The target is a DUF302 domain-containing protein from a Deltaproteobacteria bacterium.

Target sequence: MKWWMLMLVAVLVACGPSTGQVKTAKLAHYTAPSSTLFQIAVEVAERDYKIGEVDEAGTRFATTPQIYSPEGGRQSAGAGGFINMSDRSVMLTLLVEVLPSEPGHVVVVTPKTFQMISGSPKPRELAPDDPNLPGWVSGRVDSLAVAIYDAAKQHAAP

Starting binder sequence: QADDFASFAYRYMELYMKVRKIIQRAKAEGPGADPPEAVRREIRRLLAGAPPEFRDLLEEVFPQ

Predicted complex (target, then binder):
């Protein structure tokens, strides 16, 4: 009878994906056609993001930019979509690519990150490996990569 | 990066900054400042040439 409560407690204590899960997801090669992997990646990404740009070949997409507080609090369209762009606010796009890589394909998730600077007319772009990249940005990248792997793992090569 | 596929993020940021500048200019100007309707019309003109997804996002950030 209390199984749901135990599951809820476990979920509340659980952090994001483990280092091992992330490594497995990022190293996975898939034997399915590129179009199958792309469709899976789109469907997974659409749970949390809106799809913006898709390339003509249908092998990669970018999510529409979303604005976050410096701490990673997201303002959704329905939650009072007027966003006060404070200093260090972050605009984030996730780029997802299905790339050929022997044996088969890989799925790569990359952040495109812009940080707002008070008093500046231009945002600062933060490279994916920038030491100043907020940890929650890397967390979103890693979570999406793991979610795509979980949805596509029947196609993963050993 | 050699392949600039996600360049729409830069284009969205540029459009966002243009809209923000228009709103800030309208607030800072004294007599003769653009009225709210003229400001809305200028923003709509900028958005008319943008992809629909940018339009929706900008309306979320800069409600008319």
């Amino acid at each position: 009878m209390k199984w749901w409560m135990l599951m809820l407690v476990a979920v509340l204590v659980a952090c994001g994906p483990s280092t091992g899960q992330v490594k497995t997801a990022k190293l996975a090669h898939y034997t399915a056609p590129s179009s199958t992997l792309f469709q899976i990646a789109v469907e997974v990404a659409e749970r949390d993001y809106k799809i913006g740009e898709v390339d003509e070949a249908g092998t990669r997409f970018a999510t529409t930019p979303q604005i976050y507080s410096p701490e990673g609090g997201r303002q959704s369209a329905g939650a009072g979509g007027f966003i006060n762009m404070s200093d260090r606010s972050v605009m984030l796009t996730l780029l997802v690519e299905v790339l050929p890589s022997e044996p088969g394909h890989v799925v790569v998730v990359t952040p495109k990150t812009f940080q707002m600077i008070s008093g500046s007319p231009k945002p600062r772009e933060l490279a994916p490996d920038d030491p100043n990249l907020p940890g929650w940005v890397s967390g979103r990248v890693d979570s999406l990569a793991v979610a795509i792997y979980d949805a596509a793992k029947q196609h993963a090569a050993p | 990066q050699a392949d600039d596929f996600a360049s729409f993020a830069y284009r969205y940021m540029e459009l966002y900054m243009k809209v923000r500048k228009i709103i800030q200019r309208a607030k800072a100007e004294g007599p003769g400042a653009d009225p709210p309707e003229a400001v809305r019309r200028e923003i709509r003109r900028l958005l008319a040439g943008a992809p629909p997804e940018f339009r929706d996002l900008l309306e979320e950030v800069f409600p008319q």

All structures and binding effects here are computed rather than measured, and may be mistaken.

The mutant carrying A9->P and P36->V is expected to be a much stronger binder than the starting design and becomes the incumbent. The start has no reliable pose, whereas P9, in the binder's first helix, now rests against target T93 and K112. V36, in the second helix, makes no lasting contact, but the effects of the two substitutions cannot be separated.

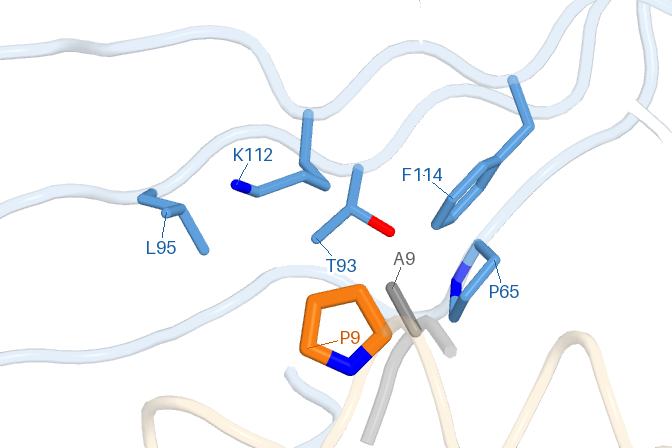
A9->P near target T93, L95 and K112, with the old side chain gray, the new one orange and target residues blue. These views use one predicted model apiece and draw its polar contacts as dashes; the text follows the consensus of the predictions, so the two can differ.

With Y16->R and V61->T, predicted binding is reduced. In the first helix, Y16 lies against target I67, F82, M85 and M91 and hydrogen-bonds to the target backbone, while arginine touches only I83 and M85. In the third helix, threonine loosens the contact of V61 with target F82. Both substitutions bring polar groups to a greasy surface, a plausible cost.

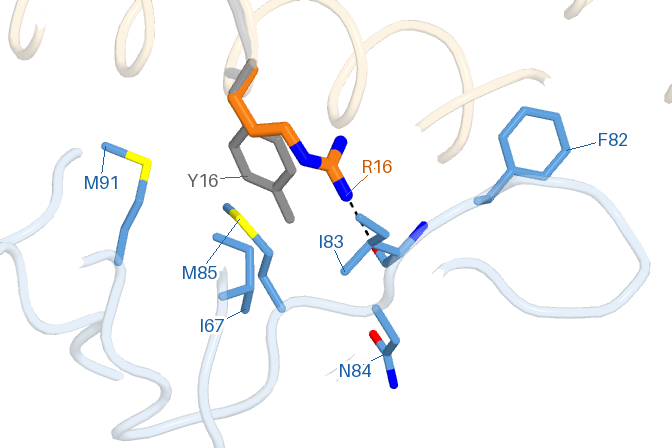
Y16->R with target I67, F82, M85 and M91.

D3->S with M13->P has a strongly negative predicted effect, and no dependable pose remains. Binder D3 has no stable contact to lose, but M13 nestles against target M91, F114 and P123. Proline is the likelier cause, since it removes that long nonpolar side chain and a backbone hydrogen-bond donor in mid-helix.

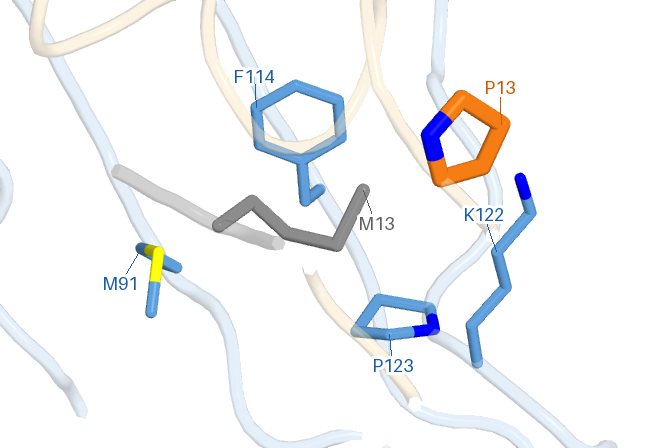
M13->P, overlaid on the incumbent's pose, with target M91, F114 and P123.

Predicted binding is improved by Y16->F and P31->F, and both are carried forward. F16 gives up the tyrosine's hydrogen bonds but stays among target I67, M85 and M91 and adds M116. Loop position 31, previously without steady contact, now reaches target A79 and F82. Binder E60 and P63 also gain contacts. Broader nonpolar coverage may account for the gain.

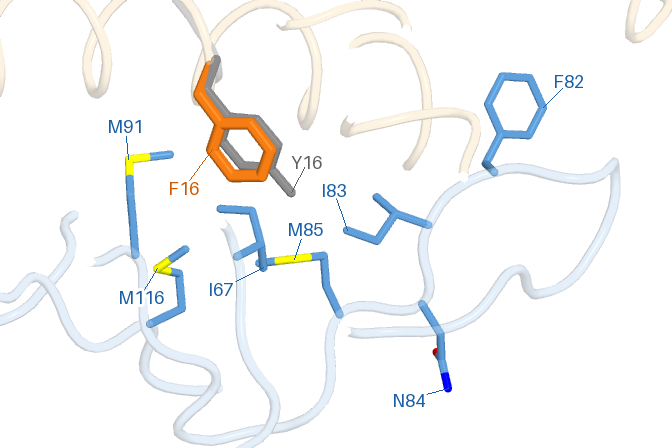
Y16->F with target I67, M85, M91 and M116.

The E53->Y mutant is expected to be a weaker binder. Binder E53, in a loop, touches target G52 and sits near the like charge of target E53. Tyrosine removes that repulsion but only grazes the surface. The pose shifts, and binder F31 and V39 leave target F82 while binder D56 loses its salt bridge to target K50, which may outweigh any relief.

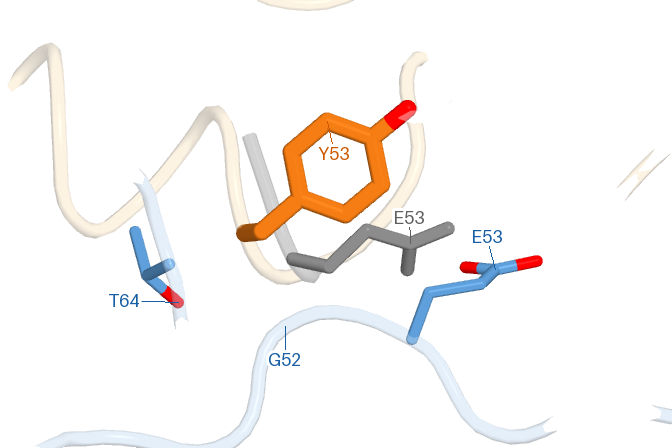
E53->Y with target G52, E53 and T64.

F5->N sharply reduces predicted binding and leaves the pose uncertain. In the first helix, F5 lies across target D55, R60, F61, A62 and L95. A small polar amide cannot cover the same area, so the ring appears to be an anchor.

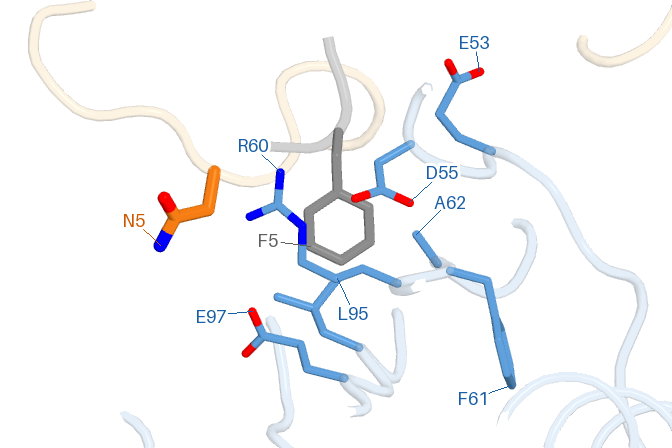
F5->N, overlaid on the incumbent's pose, with target R60, F61, A62 and L95.

For E53->D with F62->Y, the predicted effect is negative. Aspartate keeps both the contact with target G52 and the nearby like charge, and tyrosine, near the binder's C-terminus, still meets target F82. These contacts do not explain the result, although elsewhere binder E59 loses its salt bridge to target K50 and P9 leaves target T93.

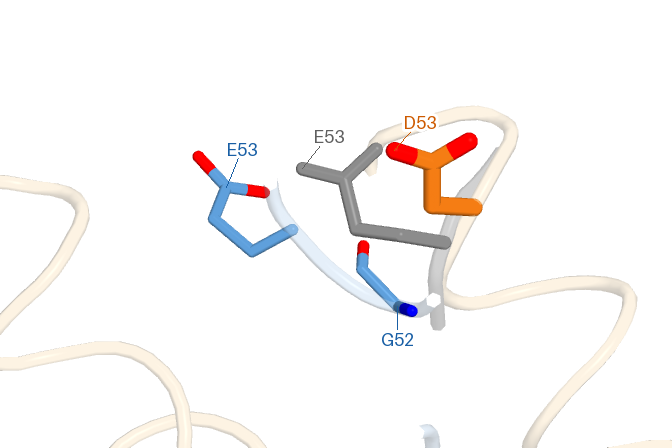
E53->D with target G52 and E53.

Combining E53->T with E60->L also reduces predicted binding. Threonine stays on target G52 without the repulsion. In the third helix, E60 touches target Q66 and I67, hydrogen-bonds to the I67 backbone and forms a salt bridge with R74, whereas leucine retains only the packing against I67. The lost polar interactions are the more likely cause.

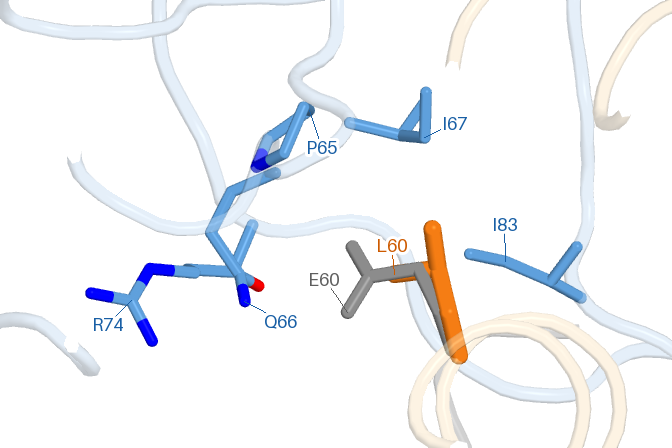
E60->L with target Q66, I67 and R74.

Y12->A and F16->M together give a large improvement in predicted binding, and this mutant is the new incumbent. Both residues touch less than before: A12 keeps target P65 but drops T64 and M91, and M16 keeps I67 and M91 but drops M85 and M116. Farther along the helix, however, binder M17 reaches target M116 and R20 hydrogen-bonds to the backbone of target M85 and S120. Removing the bulky rings may let the helix settle more favorably.

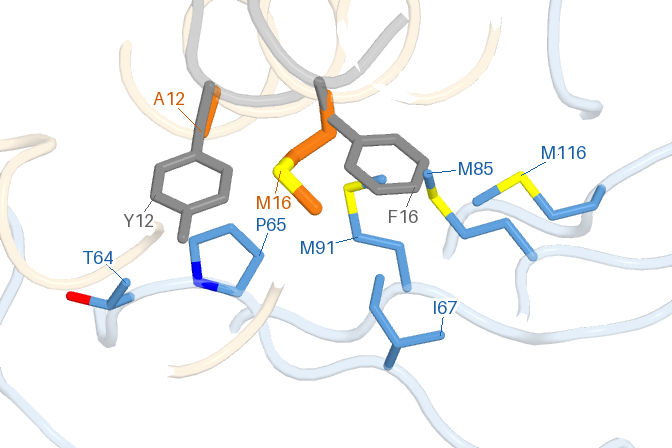
Y12->A and F16->M with target P65, I67, M85 and M91.

V61->A is expected to make a far weaker binder. V61 packs against target I83 and shares a backbone-to-backbone hydrogen bond with it. Alanine still touches I83, but the bond is gone, and binder M16, R20 and F31 lose contacts too. The larger side chain probably holds the backbone in position.

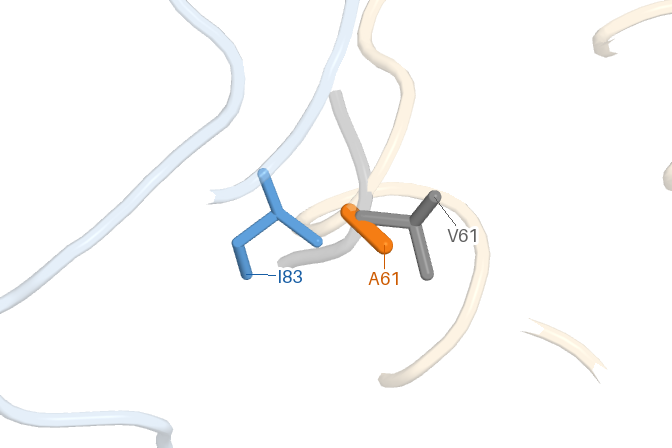
V61->A with target I83.

The predicted effect of F31->I is strongly negative. The phenyl ring covers target A79, G80 and F82, whereas isoleucine finds no steady partner. Binder V61 also loses its hydrogen bond to target I83, and P63 its packing there. Hydrophobicity alone seems insufficient, and this loop may need the reach of a flat ring.

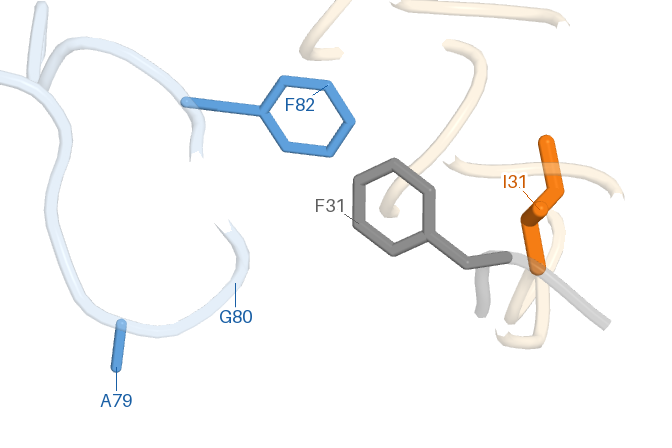
F31->I with target A79, G80 and F82.

With V39->Y, predicted binding is greatly reduced. Either residue contacts target F82 from the second helix, but with tyrosine present binder F31 leaves target A79 and G80, and V36 leaves G80. The extra bulk likely crowds out its neighbors.

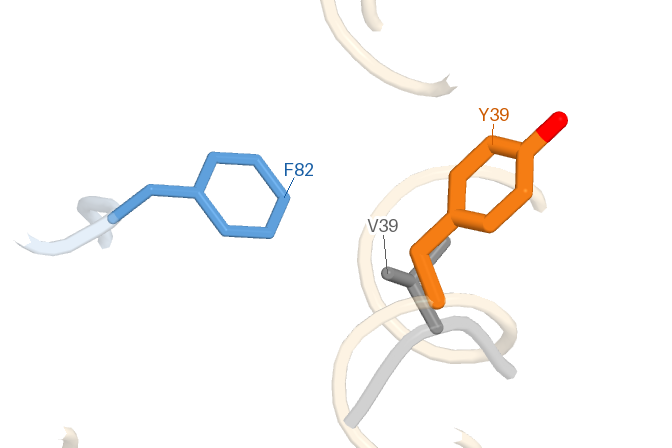
V39->Y with target F82.

R20->L gives what is expected to be a weaker binder. R20 rests on target M85 and hydrogen-bonds to the backbone of M85, I117 and S120. Leucine packs against target I67 and M85 but cannot donate such bonds, and the added nonpolar contact apparently does not compensate.

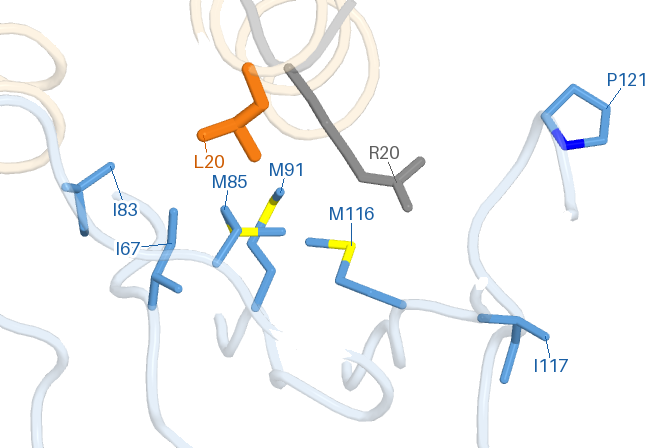
R20->L with target I67, M85 and I117.

Predicted binding is reduced by A2->Y. At the binder's N-terminus, alanine just brushes target R60, and tyrosine makes no stable contact. The distant binder F31 loses target A79, G80 and F82, though the local contacts do not show why.

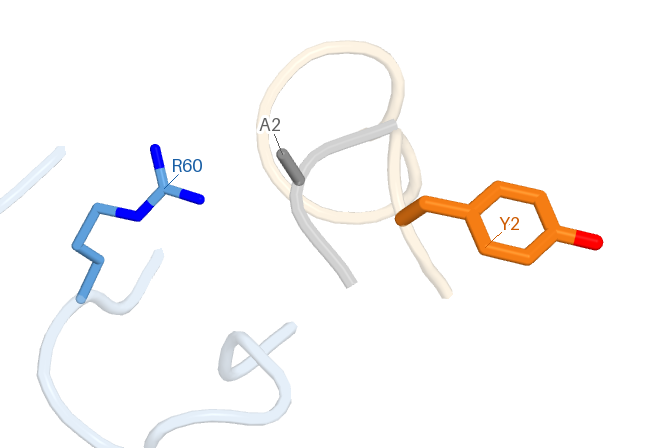
A2->Y with target R60.

R20->H has a negative predicted effect. Histidine touches target M85 and M116 but, like leucine, makes none of arginine's hydrogen bonds to the target backbone. Polarity alone seems inadequate without a long side chain ending in several donors.

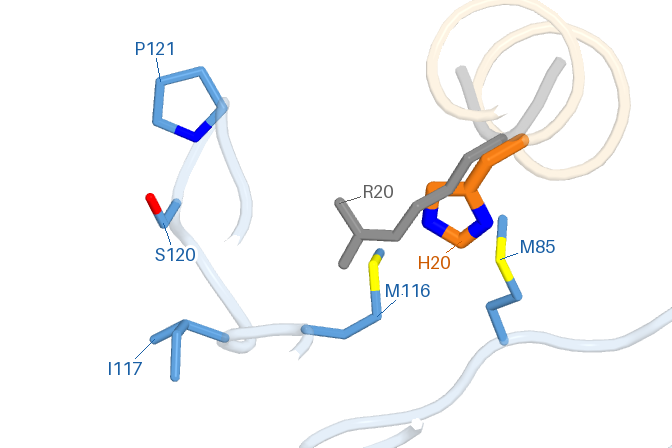
R20->H with target M85, M116, I117 and S120.

The L58->E mutant is expected to be a stronger binder and replaces the incumbent. Neither residue at this third-helix position is in steady contact with the target, so the effect is presumably indirect. Binder R20 gains a salt bridge to target D87 and packing against M116, and binder R55 hydrogen-bonds to the backbone of target I51, while F31 slips off target G80.

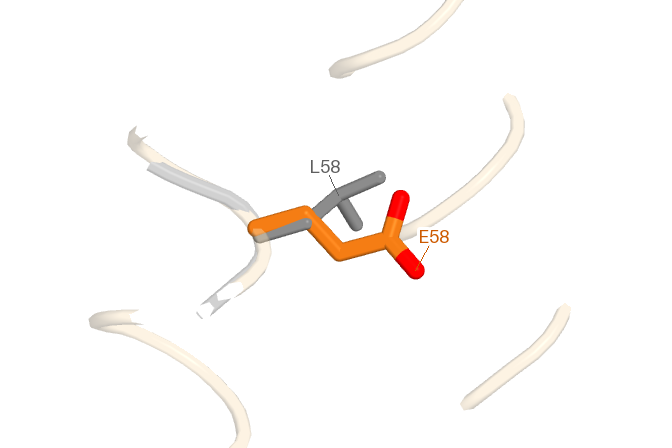
L58->E, with no target residue near enough to be drawn.

For M16->F with E60->V, predicted binding is reduced. Phenylalanine adds target P65 to the I67, M85 and M91 that methionine now touches, but binder R20 loses its hydrogen bond to target M85 and its salt bridge to D87. Valine keeps only target Q66, forfeiting the I67 hydrogen bond and the R74 salt bridge. Either substitution could be responsible, although both mutants lacking E60 fare worse.

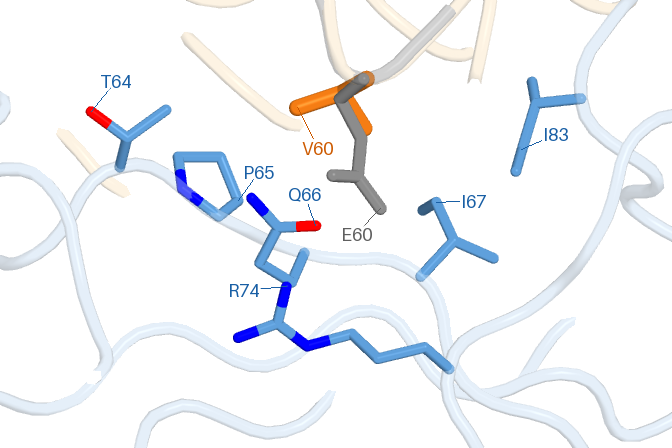
E60->V with target Q66, I67 and R74.

The best design overall is therefore the L58->E mutant, which also carries A9->P, Y12->A, Y16->M, P31->F and P36->V. It has a confidently modelled interface and is expected to be a much stronger binder than the start.

Final binder sequence: QADDFASFPYRAMELMMKVRKIIQRAKAEGFGADPVEAVRREIRRLLAGAPPEFRDLEEEVFPQ

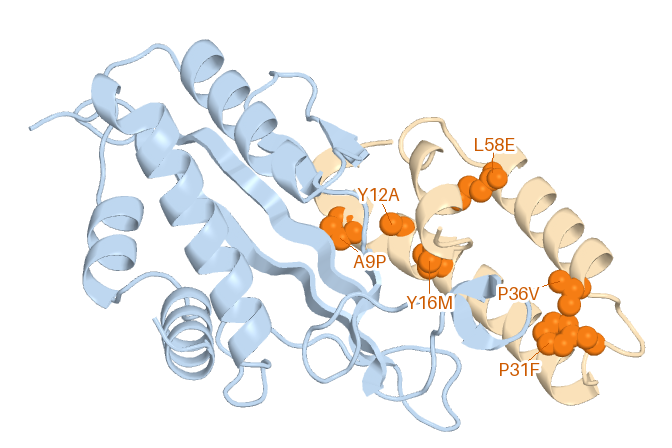
The final complex, with the target pale blue, the binder pale orange and side chains that differ from the start as orange spheres.

Against this target, the predictions favor a first helix with a largely nonpolar face: an aromatic ring at binder position 5 over target R60, A62 and L95, proline at 9 by target T93 and K112, and methionine at 13 against target M91, F114 and P123. Alanine at 12 and methionine at 16 are favored as a pair over aromatics. Around target F82 and I83, they favor phenylalanine at binder position 31, a compact residue at 39 and valine at 61.

The favored polar contacts are binder R20 with the target M85 backbone and D87, and binder E60 with the target I67 backbone and R74. Glutamate is preferred to leucine at binder position 58, away from the target. The predictions argue against shrinking F5 or V61, enlarging V39, replacing F31 or R20, and probably against proline at 13 or a nonpolar residue at 60. No mutant replacing binder E53 improves predicted binding, despite the like charge beside it.